Interface changes in a minibinder against a FeoA-like protein

The target was a ferrous iron transporter FeoA-like domain-containing protein from Sphingomonadales: MSPTKASLPVRLDELPLKSPARIASIEWAALVPAEARRLRELGFDEGMAIETLHSGSMLGRDPIACRVGRMTIALRRAAASAIMVEPT

The starting design was a 90-residue minibinder: QKYKLFNYELEDPKTGDPVKVLDVIPYEDPKEIEKIEKQKDKIIKLIREGASPKKIEKEIKKLAKITSKYESFKPLAEIFYIVFHIILLQ

This is the structural model for those sequences.
């Protein structure tokens, strides 16, 4: 018997552009401490609506520009990879 | 290893919504880090003054040349290209 289909989290750096999602979890320990502190100050948290708007072509999805709430933020791919999102 | 945090705050000219840049790079060369900071401040000033797109792009290209010395610095210039050309000037 196949399991019931469920939405699985993906890394933000692998989320297709313009695909709406919500933050499922953040692996804070994987971030540089100053980076983690800044993201907490900016209000990054589980449940926030997020989508990727653009990514750099020269470096293979680095950096990544995303929309979080009303804010647009550009991040390094390494930071984005610590953010798990669920497509909505 | 020591890191330099690059944190810039701008606004979307169409909506007034915040546009932020967050990057960390290793401290590989303090003199080059200082050049990067000065060039970034120049670019931000030009954006806020409404300088021509050609002038702003020229200064971003200069930043790209400064950052090309180290692989860890290279995304800094692309962050500015993304912020300036795709998000702020659309």
């Amino acid at each position: 018997m196949s399991p019931t289909k469920a939405s699985l989290p993906v890394r933000l750096d692998e989320l297709p552009l313009k695909s709406p999602a919500r933050i499922a979890s953040i692996e804070w320990a994987a971030l540089v401490p100053a980076e983690a502190r800044r993201l907490r100050e900016l209000g990054f948290d589980e449940g926030m609506a997020i989508e990727t708007l653009h990514s750099g072509s020269m470096l293979g999805r680095d950096p990544i520009a995303c929309r979080v709430g009303r804010m647009t933020i550009a991040l390094r791919r390494a930071a984005a990879s610590a953010i798990m999102v669920e497509p909505t | 290893q020591k890191y330099k945090l690059f944190n810039y705050e701008l606004e979307d000219p169409k909506t007034g919504d915040p546009v932020k840049v967050l990057d960390v790079i290793p401290y590989e060369d303090p003199k080059e880090i200082e050049k990067i900071e000065k060039q970034k401040d120049k670019i931000i000033k030009l954006i806020r003054e409404g300088a021509s797109p050609k002038k702003i792009e020229k200064e971003i290209k200069k930043l790209a040349k400064i950052t090309s010395k180290y692989e860890s610095f290279k995304p800094l210039a692309e962050i500015f290209y993304i912020v300036f050309h795709i998000i702020l000037l659309q």

None of these binders was made or assayed, so all structures and outcomes here are predictions.

The site centered on the target strand from Met71 to Leu75, which paired with the binder's second strand through backbone hydrogen bonds. On one side, a target helix presented Glu35, Arg38, Leu39 and Leu42. On the other, target His54 through Pro63 faced the binder's third helix. Target Arg70 and Arg76 flanked the strand. Each trial was built on and compared with the best design so far, called the parent.

Trial 1, D17Y + S72L + I79V + I86V, was disfavored by the calculation. Binder Asp17 had formed a salt bridge with target Arg70, while in the third helix Ser72 had grazed target Arg76, and Ile79 and Ile86 had rested against target Pro63 and His54. The changes removed a charge, enlarged the serine and shortened both isoleucines. No reliable complex emerged, so the cause could not be located.

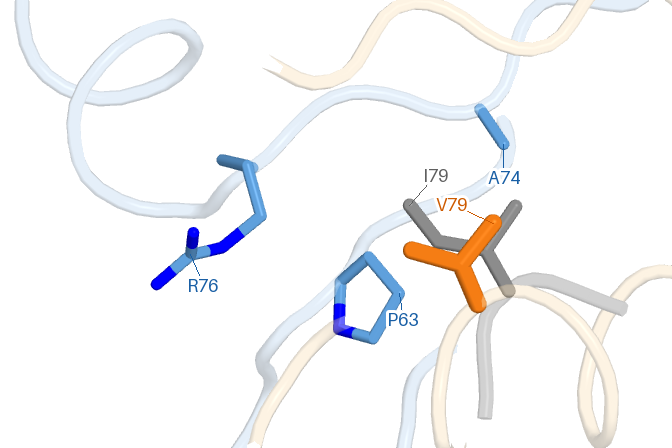
I79V near target Pro63, Ala74 and Arg76, with the old side chain gray, the new one orange and target residues blue. Here and below, any dashes link polar atoms that lie close in one sampled model; only those that persist from model to model count as bonds in the text.

In trial 2, the calculation disfavored V21W + P75W + E78M + I86T. Binder Glu78 had hydrogen bonded to the backbone of target Ser57 and Met58, a role methionine fills poorly, and binder Pro75 had sat against target Leu59 and Arg76. Lost hydrogen bonds or crowding by the tryptophans could have been responsible, but the binder's placement was too uncertain to tell.

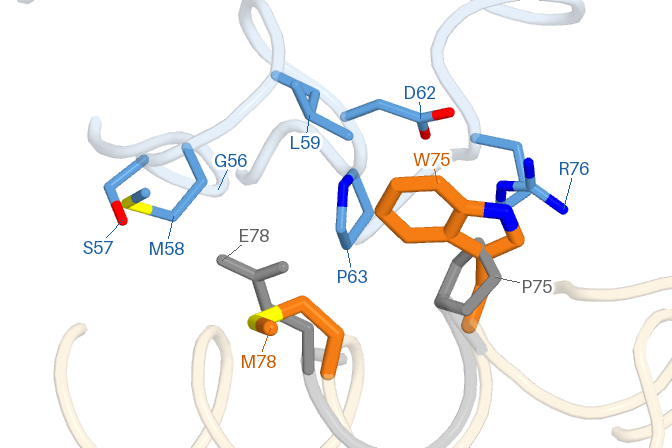
E78M and P75W beside target Gly56 through Leu59, Pro63 and Arg76.

Trial 3 combined N7S + L22N + E78L + I79N and was disfavored. Binder Leu22 had nestled among target Glu35, Arg38, Leu39 and Leu75, and binder Ile79 against target Pro63, so the asparagines put polar groups where hydrocarbon had been. The other changes replaced side chains that hydrogen bonded to target Arg38 and the Ser57 loop. Without a dependable model, any of them could have contributed.

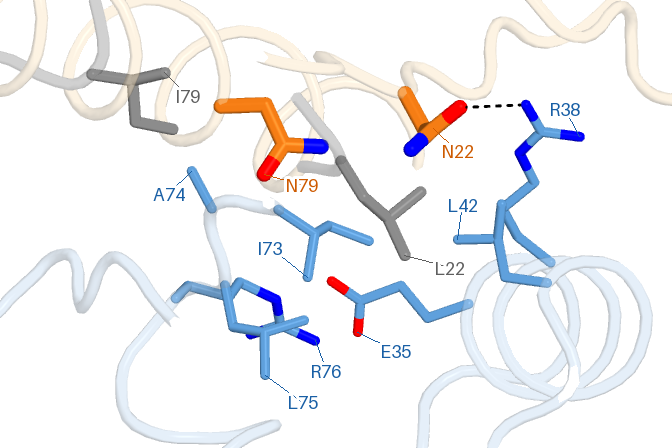
L22N and I79N with target Glu35, Arg38, Leu42 and Ile73 through Arg76.

D17W + P18Q + I25N + E78W, trial 4, was also disfavored by the calculation. Binder Pro18 had lain against target Met71 and paired with the backbone of Thr72, whereas binder Ile25 had only brushed target Arg76. Replacing the proline may have loosened the strand, and both tryptophans displaced acids that made polar contacts. Again, no convincing bound arrangement was found.

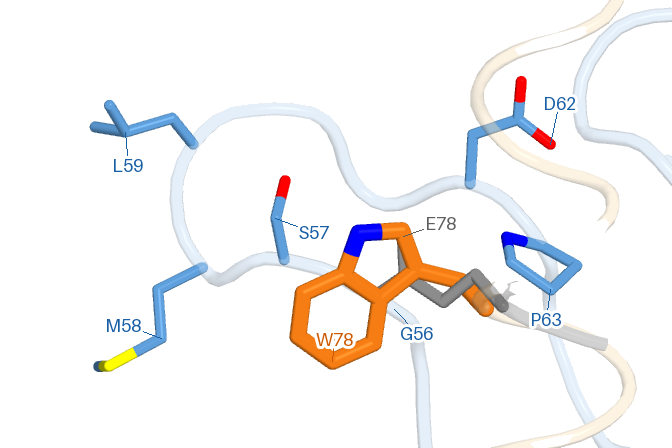
E78W next to target Gly56 through Leu59, Asp62 and Pro63.

Trial 5 made L22D alone, and the calculation disfavored it. The leucine had reached from the binder's second strand to target Leu39 and Leu75, as well as Glu35 and Arg38. The variant gave no trustworthy complex. A likely reason was the cost of putting a carboxylate in a partly hydrophobic spot, even with an arginine nearby.

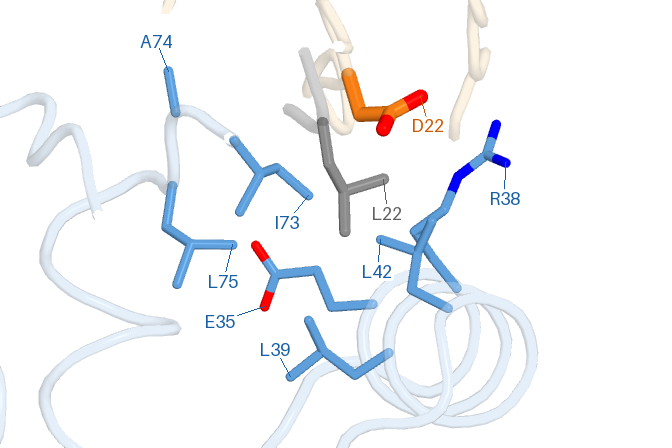
L22D among target Glu35, Arg38, Leu39, Leu42 and Leu75.

Trial 6 made K20Y alone, and the calculation favored it. Binder Lys20 had touched target Leu42, Met71 and Ile73, but held its positive charge close to target Arg38. Tyrosine kept those hydrophobic contacts and the backbone hydrogen bonds to target Thr72 and Ala74. The gain probably came from removing the repulsion while covering the patch with a ring. This design became the parent.

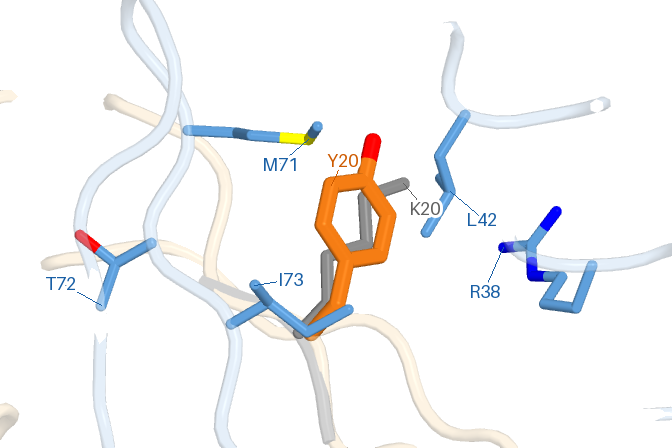
K20Y with target Arg38, Leu42, Met71, Thr72 and Ile73.

With D17N in trial 7, the calculation showed no real preference. In this parent, binder Asp17 formed a salt bridge with target Arg67, whereas the asparagine leaned against target Arg70. The charge pair apparently added little, perhaps because water competed for it. The parent was kept.

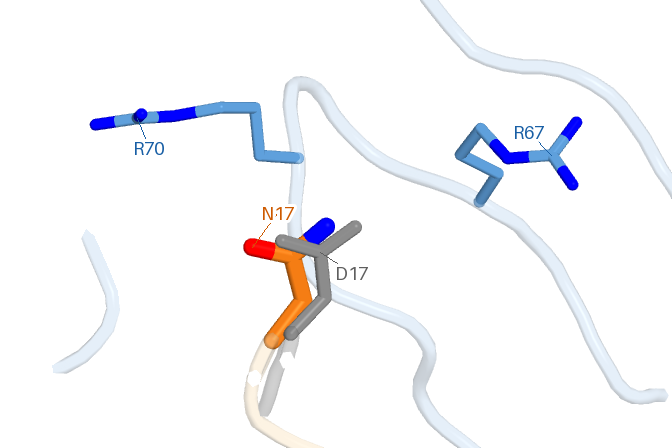
D17N near target Arg67 and Arg70.

Trial 8, N7H + E9R + V21R + I87Q, was strongly disfavored. Binder Asn7 had hydrogen bonded to target Arg38, Glu9 had lightly touched the same arginine, Val21 had skimmed target Ala74, and Ile87 had contacted target Thr72. Adding arginines opposite an arginine-rich site may have caused repulsion, but the complex could not be modelled with confidence and no change was isolated.

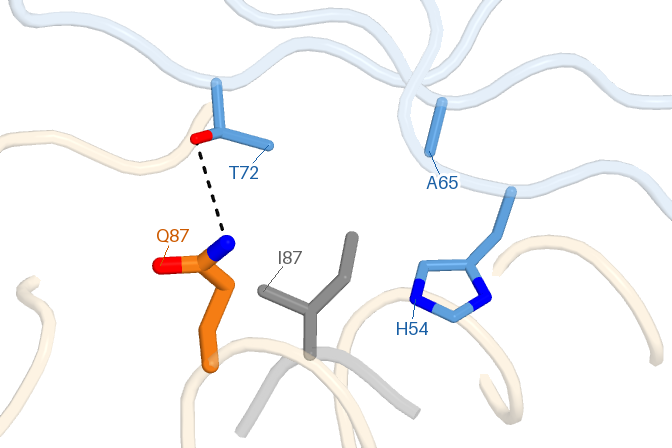
I87Q beside target His54, Ala65 and Thr72.

Trial 9, K40A + I82L + V83I + I86V, was strongly favored. Binder Ile82 had contacted only target Pro63, while leucine also reached His54, Ser55 and Ala65. Binder Ile83 settled against target Ala74, which the shorter valine had scarcely reached, and Val86 kept the contact with target His54. Position 40, in the binder's first helix, had no lasting target contact before or after.

A closer fit of the third helix was the plausible explanation, though the credit belonged to the set. Elsewhere, binder Ser72 gained a backbone hydrogen bond to target Arg76, Tyr20 and Leu22 lost theirs to target Ala74, and binder Asp23 came near the like charge of target Glu35. All four changes joined K20Y in the new parent.

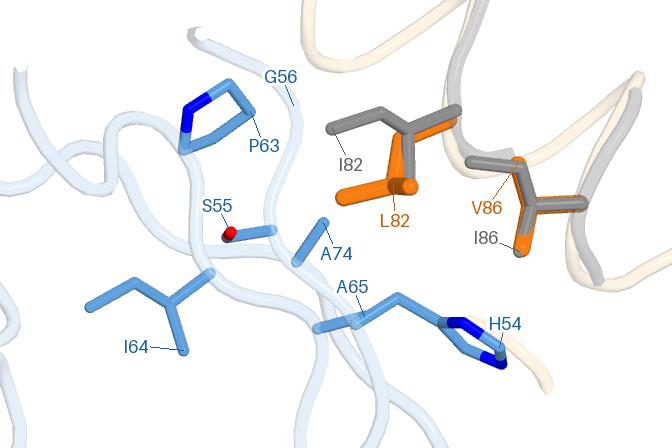
I82L and I86V with target His54, Ser55, Pro63 and Ala65.

The change in trial 10 was D23E, which the calculation heavily disfavored. Binder Asp23 had formed a salt bridge with target Arg76. Glutamate still touched that arginine but lost the bridge, and the backbone hydrogen bonds linking binder Val24 and Ser72 to it disappeared, as did its contact with binder Pro75. Since the charge was unchanged, the extra methylene probably upset the geometry around the arginine.

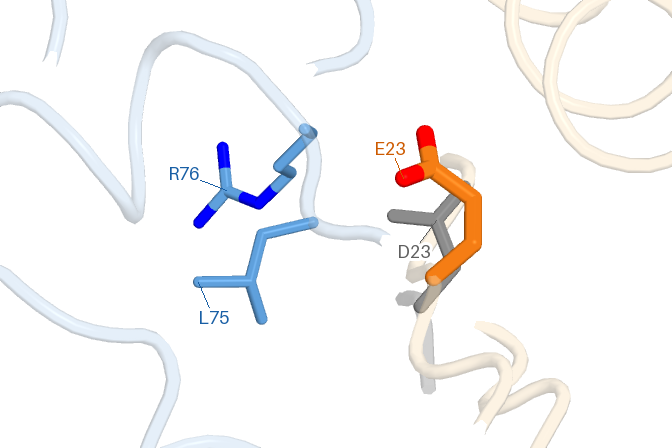
D23E next to target Leu75 and Arg76.

In trial 11, N7G + V19S + Y20I + D23V was disfavored by a wide margin. Glycine gave up binder Asn7's hydrogen bond to target Arg38, and Ile20 kept target Leu42 and Ile73 but no longer reached Met71. Binder position 19 stayed marginal to the interface. Val23 lost the salt bridge to target Arg76, and the hydrogen bonds from binder Val24 and Ser72 went too. That echoed trial 10, although the other losses may have added to it.

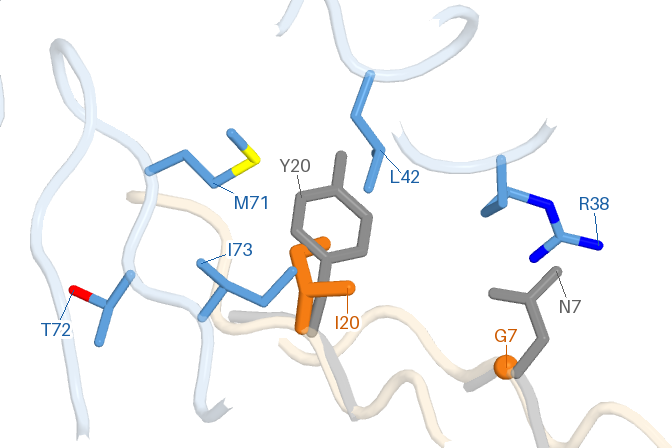
Y20I and N7G with target Arg38, Leu42, Met71 and Ile73.

Trial 12 introduced L22D + P75I + I79D + I83V, a set the calculation strongly disfavored. Binder Asp22 gained a salt bridge with target Arg38 but lost touch with Leu39. Asp79 and Val83 both drew back from target Ala74, while Ile75 added contacts with target Leu59 and Pro63. The new interactions apparently could not pay for putting acids in hydrophobic positions, consistent with trial 5.

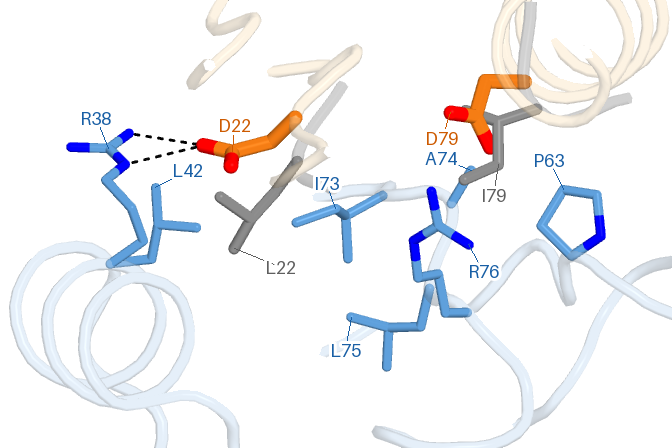
L22D and I79D near target Arg38, Leu42, Pro63, Ile73 and Ala74.

Trial 13 repeated D17N on the newer parent and was neither favored nor disfavored. The asparagine stayed against target Arg70 without the salt bridge that binder Asp17 had made. The charge here thus seemed dispensable in both backgrounds. The change was not carried forward.

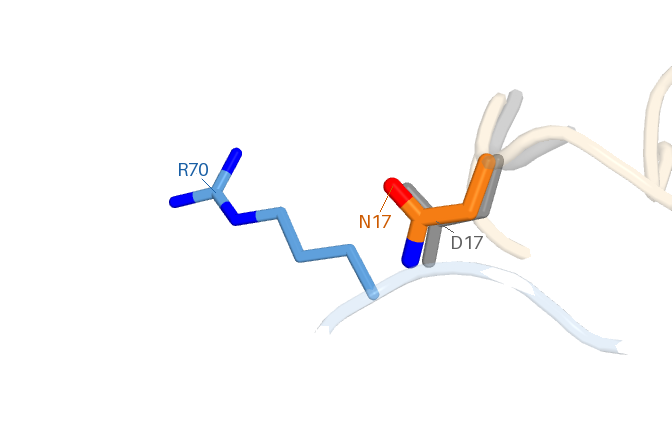
D17N beside target Arg70.

P75I + E78I + I83V + V86K, trial 14, came out about level with the parent, which was retained. Both new isoleucines reached target Leu59 and touched Pro63, and binder Lys86 still met target His54. Meanwhile, binder Ile79 lost its contact with target Ala74 and Val83 only grazed it. Gains along the loop may have offset losses on the strand, or each may have mattered little.

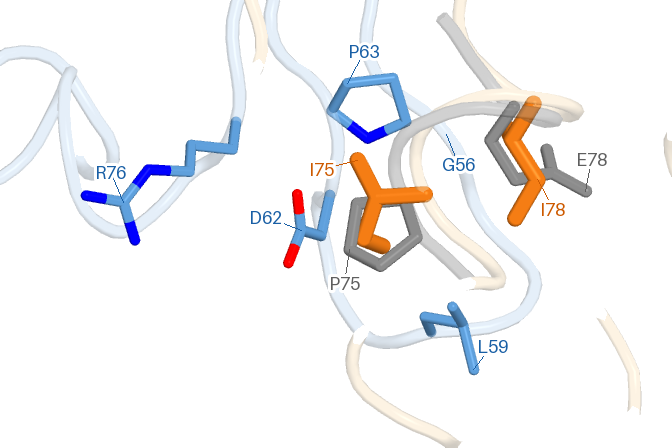
P75I and E78I with target Leu59, Asp62, Pro63 and Arg76.

In trial 15, L5D + E37R + E57K + F73Y was disfavored by the calculation. Leu5, in the binder's first strand, had rested on target Ala34, which aspartate hardly reached, and nearby Asn7 lost its hold on target Arg38. The other changes lay in binder helices and made no stable target contact. Weaker contact with the target helix was one possible cause, but effects on the binder's own fold could not be excluded.

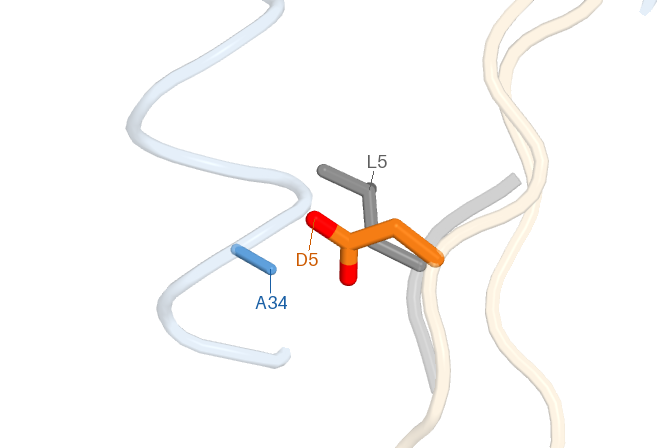
L5D opposite target Ala34.

D23F, in trial 16, was strongly disfavored. The ring lay against target Leu75 and Arg76 but could not replace the salt bridge, and binder Val24 and Ser72 again lost their hydrogen bonds to that arginine. Neither relief from the like charge of target Glu35 nor restored backbone pairing with target Ala74 compensated. As with glutamate, this suggested a need for a short acid at this position.

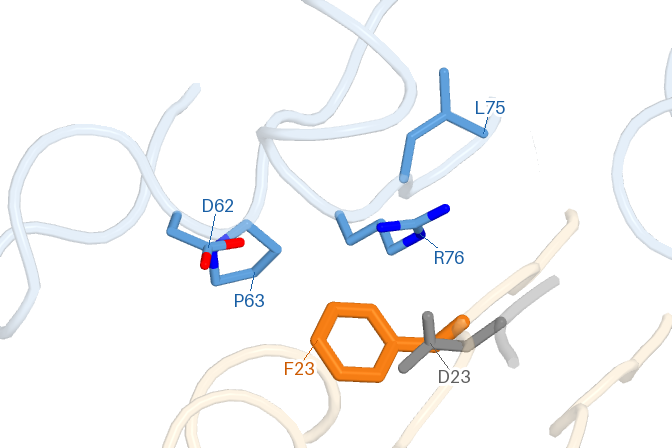
D23F with target Asp62, Pro63, Leu75 and Arg76.

The best design overall came from trial 9, carried K20Y + K40A + I82L + V83I + I86V, and was strongly favored over the start, with a confidently predicted interface. Its sequence was: QKYKLFNYELEDPKTGDPVYVLDVIPYEDPKEIEKIEKQADKIIKLIREGASPKKIEKEIKKLAKITSKYESFKPLAEIFYLIFHVILLQ

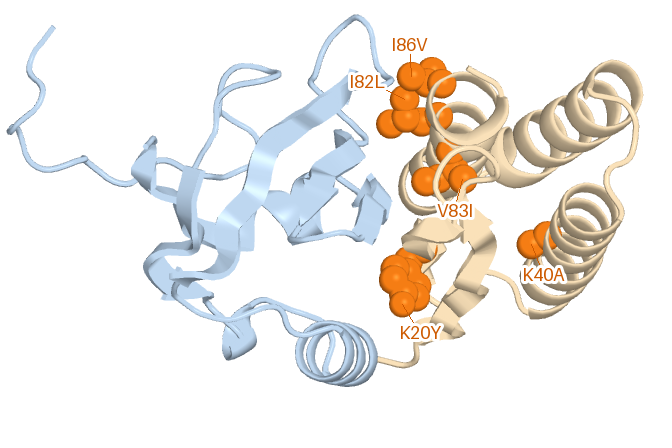
The whole final complex, with the target pale blue, the binder pale orange and side chains that differ from the start as orange spheres.

Taken together, the predictions favored a binder strand paired with the target around Thr72, with hydrophobic side chains at positions 20 and 22. Tyrosine was preferred to lysine at 20, over target Leu42, Met71 and Ile73, and leucine to aspartate at 22. Binder position 23 called for aspartate facing target Arg76, with even glutamate strongly disfavored, whereas position 17 tolerated loss of its charge. On the third helix, the preferred combination was aliphatic: Ile79, Leu82, Ile83 and Val86 across target His54, Pro63, Ala65 and Ala74. Binder Leu5 and Asn7 also seemed worth keeping, though the evidence for them and for the helix came only from grouped changes.

The predictions argued against acids in the hydrophobic contacts, positive charge beside target Arg38, and giving up the salt bridge to target Arg76, even in exchange for extra backbone hydrogen bonds.